# Editing a minibinder against an N-acetyltransferase domain-containing protein

The starting design is a 69-residue minibinder with three helices. It rests its first and third helices and its opening loop against the target, an N-acetyltransferase domain-containing protein from Thermoprotei.

Target sequence, possibly one domain of the protein: MESLEEDSSSLLKVRVRIATPTDKLAVVRILRKSFTGSYRYWSIRDMDETLVLVAELGNRVVGVAEVYTSFVEGYGKVGVVYFLAVDREYRGMGIGRTLVLEAEKLFKRERCLYSAASTVASNTASQRLFRSLGYSLFTRENRVYWDLVDALSAYEDDVVMAKKL

Starting design: DDERFDWTDEEFSFFEFLLSAARANGGNLAVALNALDAHSDRFSPRLVDLMALRLRNKLRREEERRRRR

The predicted pose of the binder on its target:
């Protein structure tokens, strides 16, 4: 009885916090399972060049966001959601949504005027998530893509997703 | 267009060498680009372009971080 109630309480609430060094193994596991090829490499390599947020369910790390800010002429300070990954077994629970919303709060505190991310055309789940959060989507025929591609490190991506904060 | 390139371990290692060379020279992009150009026949033209873009971006982001402080 008591253990079941505690487990249920833990599973009802997703918490987001800044990662600590003790989270590294769990974070790397999620990134390795979520990405392949160059995206896996950059997501793991660039952890020490970004601010890493983790989403927890109970004591389990179930999601990761790597974020940073960059100045873009014409846009001011832009908050970048560089990589976003949710443990495959915990998808569909709003964890990715929660991570992005918490990143936006950080970006607002940092006086960012925009929040932006990028992805490939085939990643319709990511596009739906960001669209549902009020982001506009831009492809290479739109100047917004080209204005933001460098700040986002989006050289292998097809879609830029941006929102004015 | 929508294709992702899978970089080999050799290609990643070479990129880290280029970035290290620039950092050892005060973040000098030209040092890294000269080294890339000297070995550019080892890689596809698209990969060479991607390496150059990523070098420029990483060094620019490093400069931005320094200026924030």
């Amino acid at each position: 009885m008591e253990s079941l109630e505690e487990d249920s309480s833990s599973l009802l609430k997703v918490r987001v916090r800044i990662a600590t060094p003790t989270d590294k193994l769990a974070v790397v596991r999620i990134l390795r399972k979520s990405f392949t090829g160059s995206y896996r490499y950059w997501s793991i390599r660039d952890m020490d060049e970004t601010l890493v947020l983790v989403a927890e369910l109970g004591n389990r790390v179930v999601g990761v966001a790597e974020v940073y800010t960059s100045f873009v002429e014409g846009y001011g300070k832009v908050g970048v959601v560089y990589f976003l990954a949710v443990d495959r077994e915990y998808r569909g629970m709003g964890i990715g949504r929660t991570l992005v919303l918490e990143a936006e709060k950080l970006f607002k505190r940092e006086r960012c005027l925009y929040s932006a991310a990028s992805t490939v055309a085939s990643n319709t789940a990511s596009q739906r998530l960001f669209r549902s959060l009020g982001y506009s989507l831009f492809t290479r025929e739109n100047r917004v893509y080209w204005d933001l591609v460098d700040a986002l490190s989006a050289y292998e991506d097809d879609v830029v997703m941006a929102k004015k904060l | 267009d929508d294709e992702r390139f899978d970089w080999t371990d050799e290609e990643f290692s070479f990129f880290e060498f280029l970035l290290s060379a620039a950092r050892a020279n005060g973040g000098n992009l030209a040092v890294a680009l000269n080294a890339l150009d000297a070995h550019s026949d080892r890689f596809s033209p698209r990969l060479v372009d991607l390496m150059a873009l990523r070098l420029r971006n990483k060094l620019r982001r490093e400069e931005e971080r320094r200026r924030r402080r």

The binder's Trp7, Phe12 and Phe15 gather around target Trp42, while its Leu50, Leu53, Arg54 and Asn57 lie against target Tyr155. Charged binder side chains face the target's Arg45, Asp46 and Glu49, and the end of the third helix reaches target Tyr68, Thr69 and Ser70.

Nothing here is measured: the structures are predicted, and every effect on binding is a computed judgment of the modelled interface.

## Round 1: R54M

Binder Arg54, in the third helix, lies against target Trp42 and Tyr155 and forms a salt bridge with Glu156. With methionine in its place, the calculation is indifferent, and the starting design stays.

Met54 keeps both aromatic contacts but loses the salt bridge, while binder Phe5 and Leu50 pick up contacts with target Glu156. Packing may matter more than charge at this position.

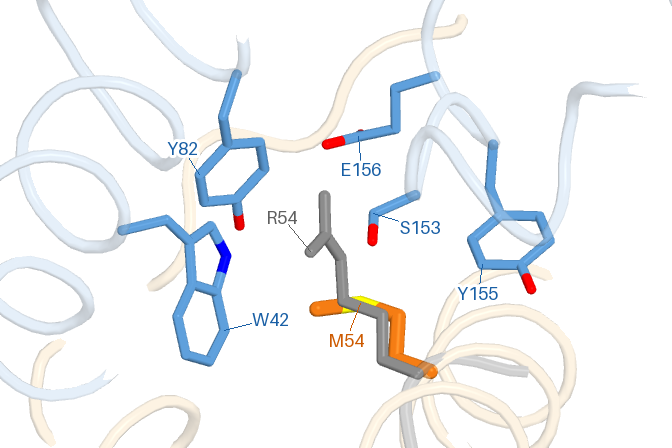
R54M, with the old side chain in gray, the new one in orange, and target Trp42, Tyr82, Ser153, Tyr155 and Glu156 in blue. Each close-up shows one of several predicted models, with close polar atoms joined by dashes; the discussion ignores those that don't recur across predictions.

## Round 2: E16V

In the first helix, binder Glu16 rests against target Tyr41 and Arg45, hydrogen-bonding to the tyrosine and pairing with the arginine's charge. Valine is strongly disfavored by the calculation.

The binder can no longer be placed reliably. A short, nonpolar side chain can make neither polar interaction, which probably explains the loss.

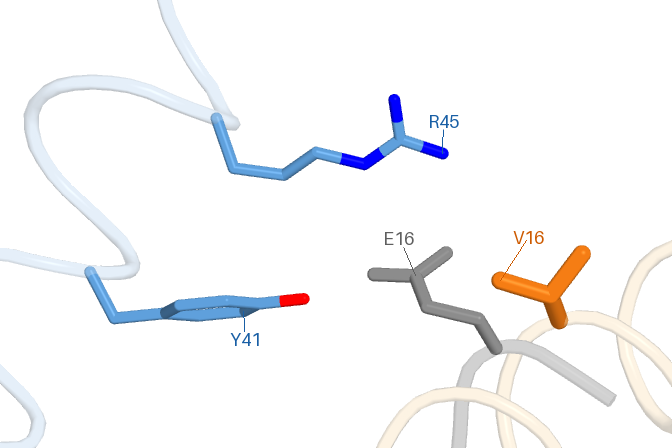
E16V beside target Tyr41 and Arg45.

## Round 3: R56L

Binder Arg56 sits in the third helix and has no lasting contact with the target. The calculation strongly disfavors leucine here.

No dependable pose emerges, and the contacts do not explain why. The arginine may support the binder's own fold or charge balance.

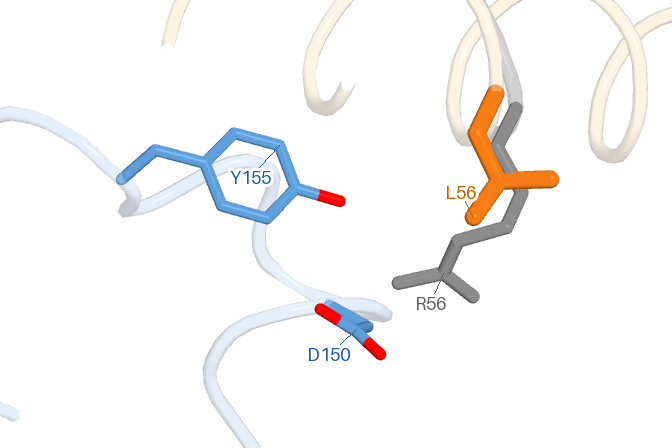
R56L, shown with target Asp150 and Tyr155.

## Round 4: R54M and E64I

Both edits fall in the binder's third helix, where Arg54 meets target Trp42, Tyr155 and Glu156, and binder Glu64 hydrogen-bonds to target Ser70. The pair is disfavored by the calculation.

The binder's placement becomes uncertain. Since R54M alone is neutral, suspicion falls on E64I or on the combination, perhaps because isoleucine's side chain cannot hydrogen-bond to the serine.

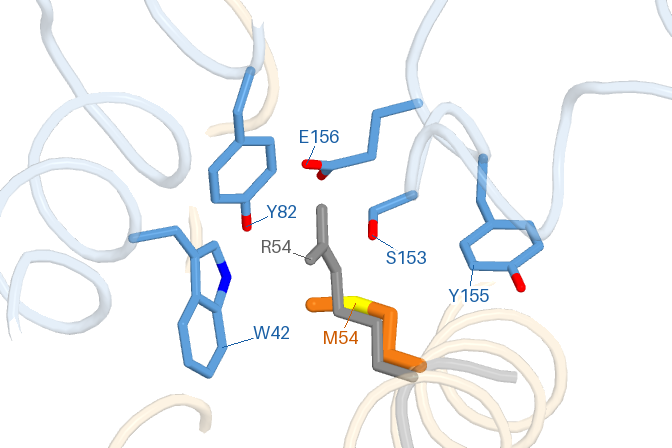
R54M among target Trp42, Tyr82, Ser153, Tyr155 and Glu156.

## Round 5: R68K

Near the binder's C-terminus, Arg68 hydrogen-bonds to the backbone and side chain of target Thr69. Lysine leaves the calculation essentially unmoved, so the starting design remains the best design so far.

Lys68 only grazes the threonine, suggesting that these peripheral hydrogen bonds add little to predicted binding.

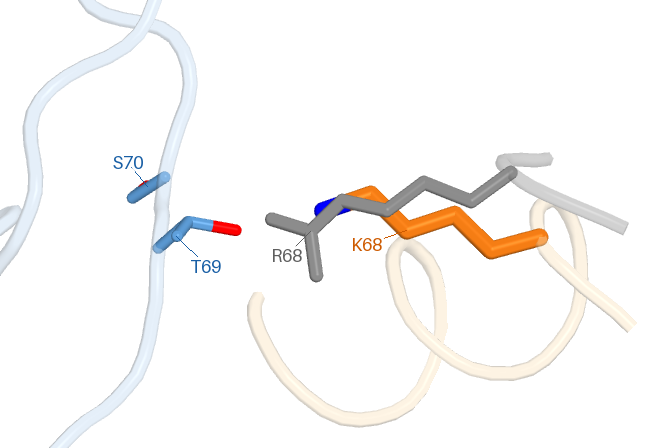
R68K next to target Thr69 and Ser70.

## Round 6: D41P and K58Y

Binder Asp41, in the second helix, makes no regular target contact. Binder Lys58, in the third, leans on target Trp42 and forms salt bridges with Asp46 and Glu49, but lies near the positive Arg45. Together the edits are favored by the calculation, and both are carried forward.

Pro41 stays out of the interface. Tyr58 lies across target Trp42, Arg45, Asp46 and Glu49 and hydrogen-bonds to Asp46. Elsewhere, binder Arg65 gains a salt bridge to target Glu49. The ring plausibly covers this mixed-charge patch without repelling the arginine, although neither edit is tested alone, so the credit cannot be assigned.

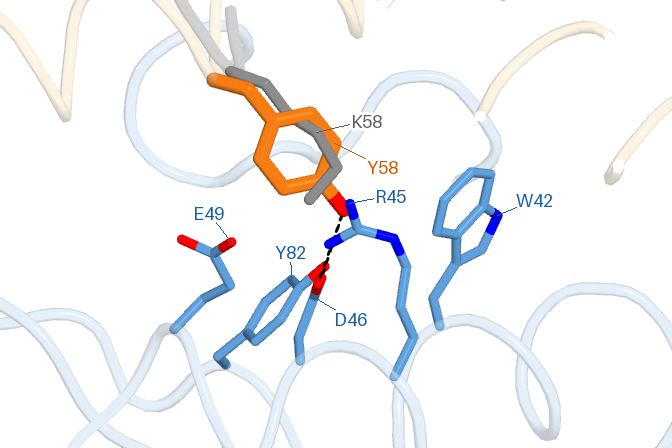
K58Y with target Trp42, Arg45, Asp46, Glu49 and Tyr82.

## Round 7: E16R

In the best design so far, binder Glu16 still hydrogen-bonds to target Tyr41 and pairs with Arg45. Reversing its charge is strongly disfavored by the calculation.

The prediction settles on no clear pose, probably because attraction to target Arg45 turns into repulsion.

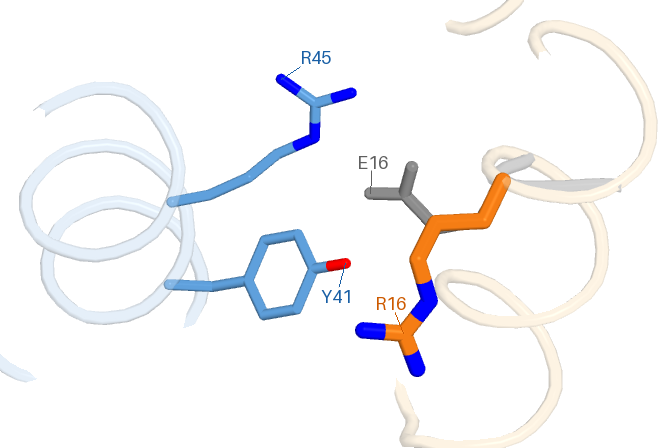
E16R laid onto the earlier design's pose, with target Tyr41 and Arg45.

## Round 8: W7N and Y58D

Binder Trp7, in the opening loop, and Tyr58 both touch target Trp42, and the tyrosine also covers target Arg45, Asp46 and Glu49. The calculation disfavors this pair by a wide margin.

There is no trustworthy pose to inspect. Both edits strip aromatic surface from around target Trp42, and Asp58 would bring negative charge toward the target's acids. Either edit, or both, could be responsible.

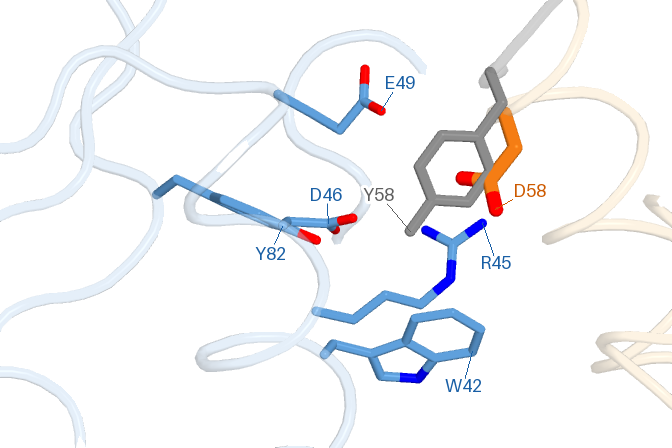
Y58D with target Trp42, Arg45, Asp46, Glu49 and Tyr82.

## Round 9: L50Q

Binder Leu50, in the third helix, sits against target Tyr155 and Glu156. Glutamine is neither favored nor disfavored, and the edit is not kept.

Gln50 still touches the tyrosine and adds a hydrogen bond to the glutamate. The binder's loop gains hydrogen bonds to target Ser38, but its Arg65 loses the salt bridge to target Glu49. These shifts may cancel out.

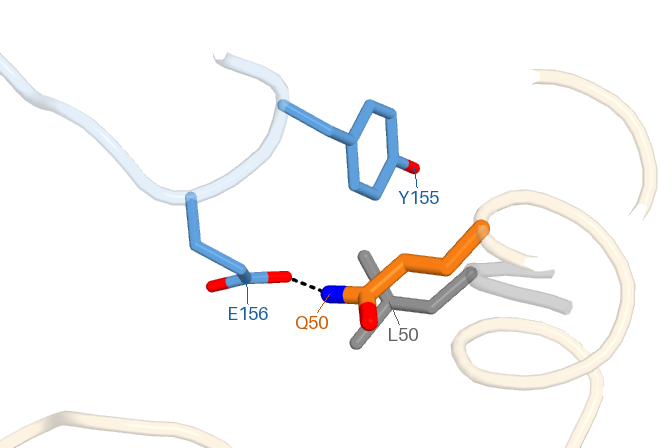
L50Q beside target Tyr155 and Glu156.

## Round 10: R54K

In the best design so far, binder Arg54 rests on target Trp42 and Tyr155. Lysine, which has the same charge, is disfavored by the calculation.

Lys54 keeps target Trp42 and hydrogen-bonds to Tyr82, but loses Tyr155. Among other shifts, binder Asn57 loses its bond to target Ser153. Methionine touches both rings and is tolerated in round 1, so spanning them seems more important than being positive.

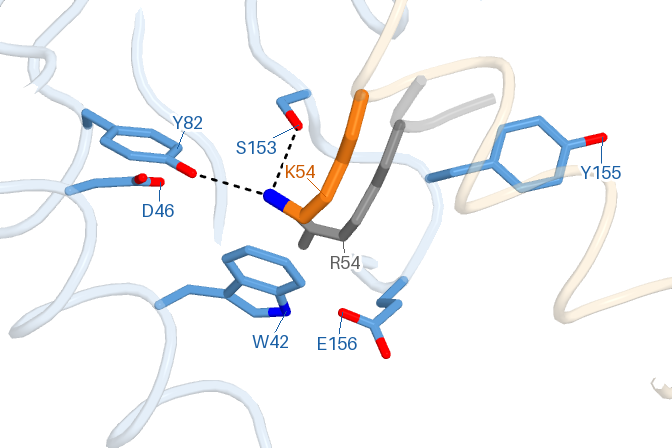
R54K among target Trp42, Asp46, Tyr82, Ser153, Tyr155 and Glu156.

## Round 11: F12W

From the first helix, binder Phe12 nestles against target Ser38, Tyr41 and Trp42. Tryptophan is heavily disfavored by the calculation.

The complex loses its well-defined arrangement. The likely reason is size, with the larger indole failing to fit a space that suits a phenyl ring.

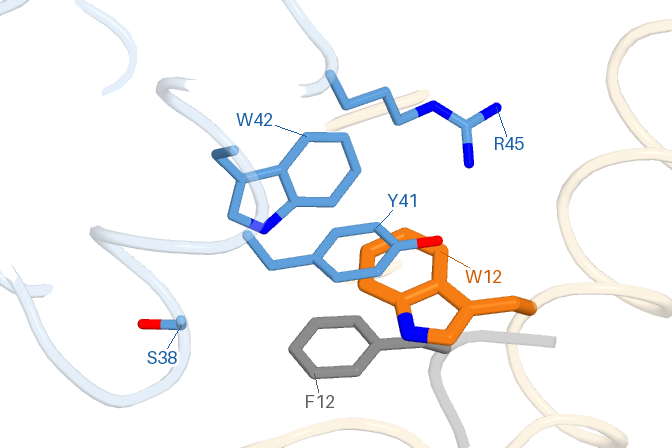
F12W with target Ser38, Tyr41, Trp42 and Arg45.

## Round 12: R23D

Binder Arg23, in the first helix, forms a salt bridge with target Glu49 while sitting close to target Arg45. The calculation strongly disfavors aspartate.

No reliable pose is found. An acid might suit the neighboring arginine, but losing the salt bridge and facing the glutamate with a like charge probably costs more.

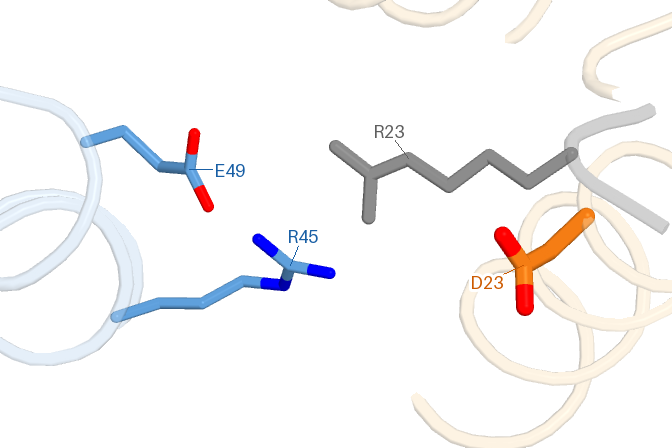
R23D near target Arg45 and Glu49.

## Round 13: T8D

Binder Thr8 lies in the loop leading into the first helix, without consistent target contact. Aspartate here is disfavored by the calculation.

Asp8 does not engage the target either. Binder Arg68 is no longer near the like charge of target Lys77, which should do no harm, so the contacts leave this result unexplained.

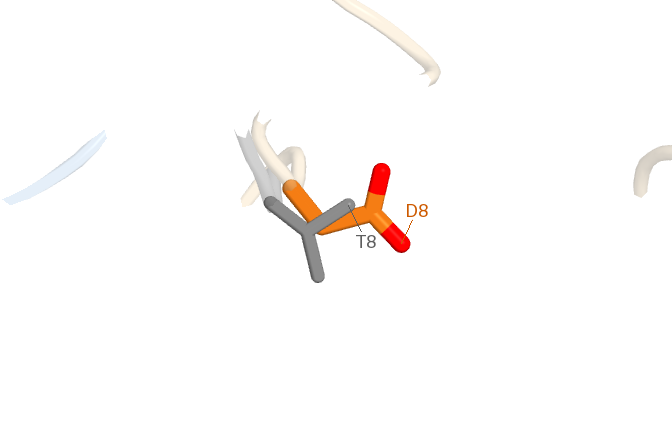
T8D, with no target residue close enough to draw.

## Round 14: L19M

Binder Leu19, in the first helix, just brushes target Arg45. The calculation disfavors the change to methionine.

Met19 makes the same faint contact, so the interface offers no clear cause. Leucine may simply pack better within the binder.

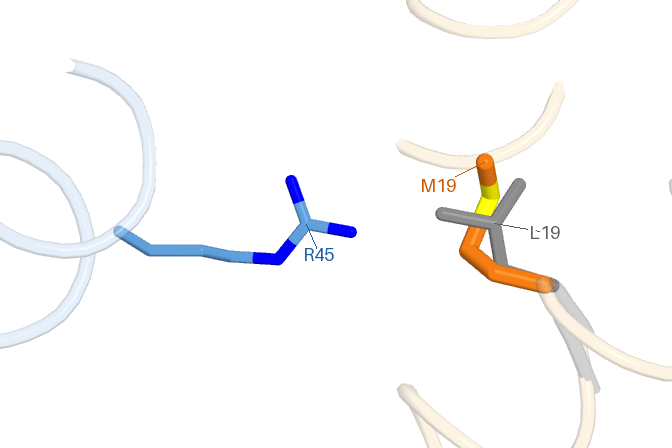
L19M beside target Arg45.

## Round 15: E16L

This edit puts leucine in place of binder Glu16, the partner of target Tyr41 and Arg45. It is strongly disfavored by the calculation.

The pose again becomes unreliable. Leucine suits helices well, so valine's poor helix propensity is unlikely to be the whole explanation for round 2. What valine, arginine and leucine all lack is the carboxylate.

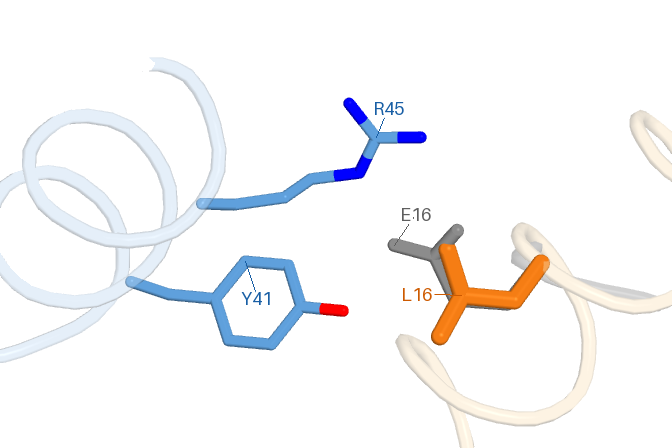
E16L laid onto the earlier design's pose, with target Tyr41 and Arg45.

## Round 16: F5L

Binder Phe5, in the opening loop, makes only glancing contact with target Ser38 and Glu156. Leucine comes out about even in the calculation and is not adopted.

Leu5 skims the same residues, and binder Arg54 gains a hydrogen bond to target Tyr82. The ring at position 5 appears dispensable.

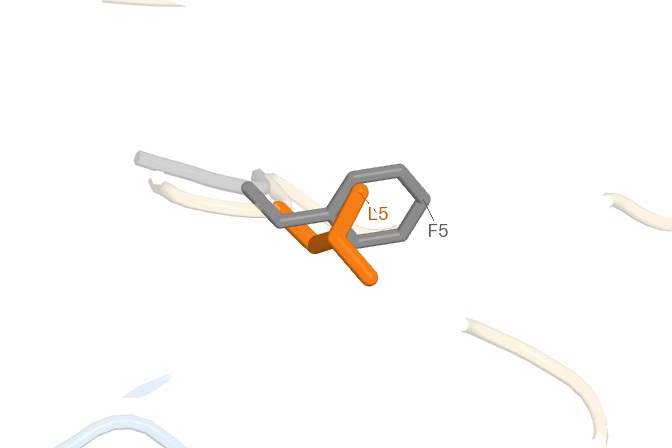
F5L, with no target residue near enough to be shown.

## Round 17: E62D

Binder Glu62, in the third helix, sits near another negative side chain, target Glu49. Shortening it to aspartate is favored by the calculation, and E62D joins the best design so far.

Asp62 remains near that glutamate. Elsewhere, the backbone of binder Phe5 gains a hydrogen bond to target Ser38, and binder Arg60 bonds to the backbone of target Asp150. A shorter acid may ease the repulsion, though the contacts do not establish this.

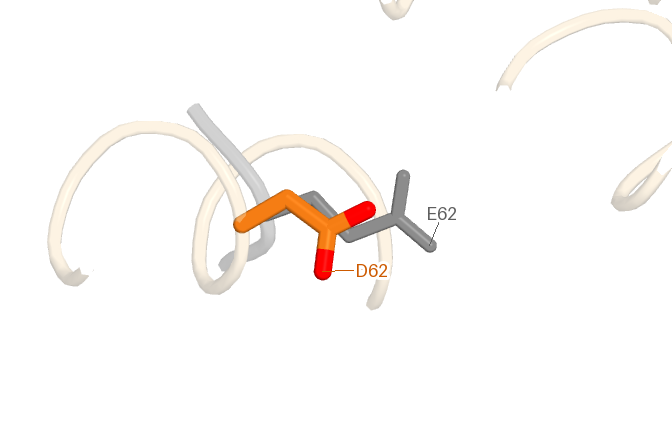
E62D, with no target residue within drawing range.

## Round 18: E11D

Binder Glu11, early in the first helix, has no persistent partner on the target. The calculation favors aspartate, and the edit is carried forward.

Asp11 also stays off the target. However, binder Arg4 and Arg54 gain salt bridges to target Asp158 and Glu156 respectively, and binder Asn57 settles against target Tyr155, while the backbone bond from binder Phe5 disappears. The effect seems indirect, perhaps through a shift in the neighboring loop.

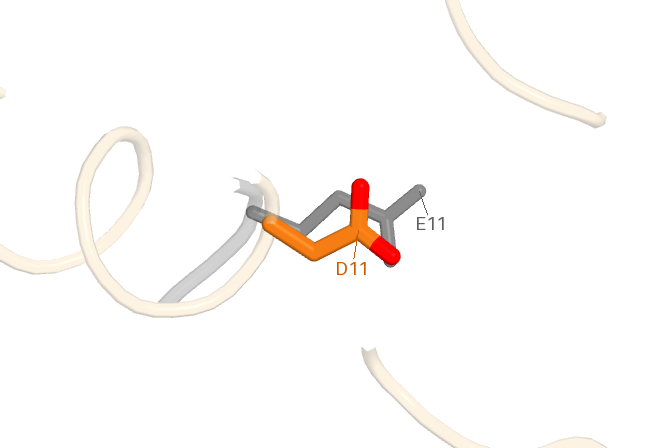
E11D, with no target residue close enough to appear.

## Round 19: D2Y and S40A

Neither binder Asp2, in the opening loop, nor Ser40, in the second helix, holds a steady contact with the target. The calculation shows no real preference for the edited pair, and neither edit is kept.

Tyr2 now lies against target Tyr39, Val120, Ser122 and Asn123, while binder Ala40 remains unengaged. Binder Arg54 loses its salt bridge to target Glu156, and binder Asn57 loses its hold on target Tyr155. Gains at the edge may be offset by these central losses.

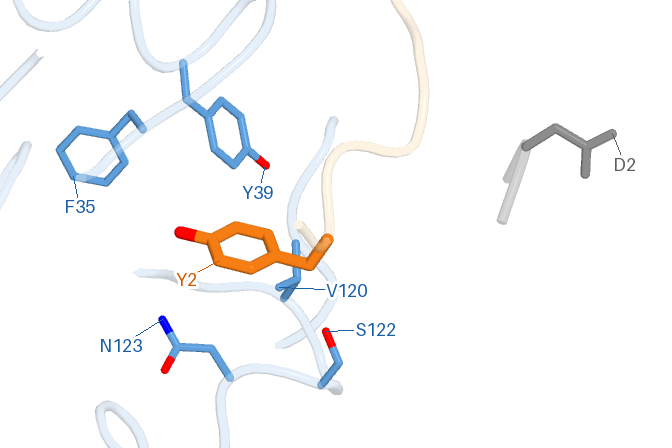
D2Y, with the old binder laid onto the new pose, beside target Phe35, Tyr39, Val120, Ser122 and Asn123.

## The resulting design

The best design overall comes from round 18 and carries E11D, D41P, K58Y and E62D. It is strongly favored over the start by the calculation, and its interface is predicted with confidence.

Final design: DDERFDWTDEDFSFFEFLLSAARANGGNLAVALNALDAHSPRFSPRLVDLMALRLRNYLRRDEERRRRR

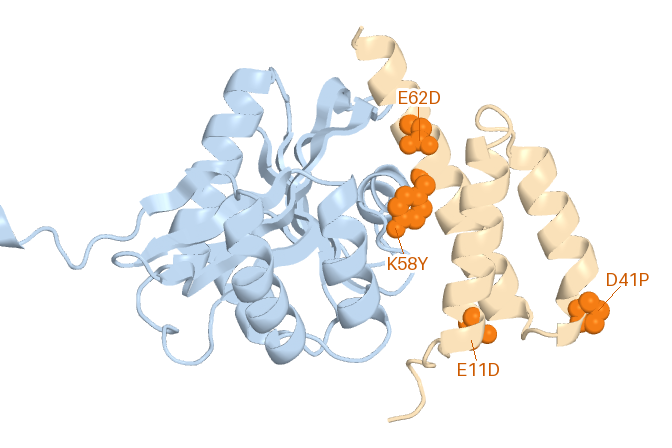
The whole final complex, with the target in pale blue, the binder in pale orange, and side chains that differ from the start as orange spheres.

## What this target wants from a binder

The predictions favor aromatic packing around target Trp42, supplied by binder Trp7, Phe12, Phe15 and Tyr58, although the tyrosine's benefit is seen only alongside Pro41. They also favor covering target Tyr155 with binder positions 50, 53, 54 and 57. Position 50 accepts leucine or glutamine, while position 54 seems to need a long side chain that reaches both target rings, such as arginine or methionine.

Among charged residues, the predictions favor binder Glu16 facing target Tyr41 and Arg45, and binder Arg23 facing target Glu49. Aspartate is preferred to glutamate at binder positions 11 and 62, for less certain reasons.

The changes to avoid, by these predictions, are removing the acid at binder position 16, reversing the charge at 23, enlarging the ring at 12, using lysine at 54, and making 7 and 58 small and polar together. Binder Thr8, Leu19 and Arg56 also deserve care, since the edits tried there are disfavored even though these residues make little or no contact with the target.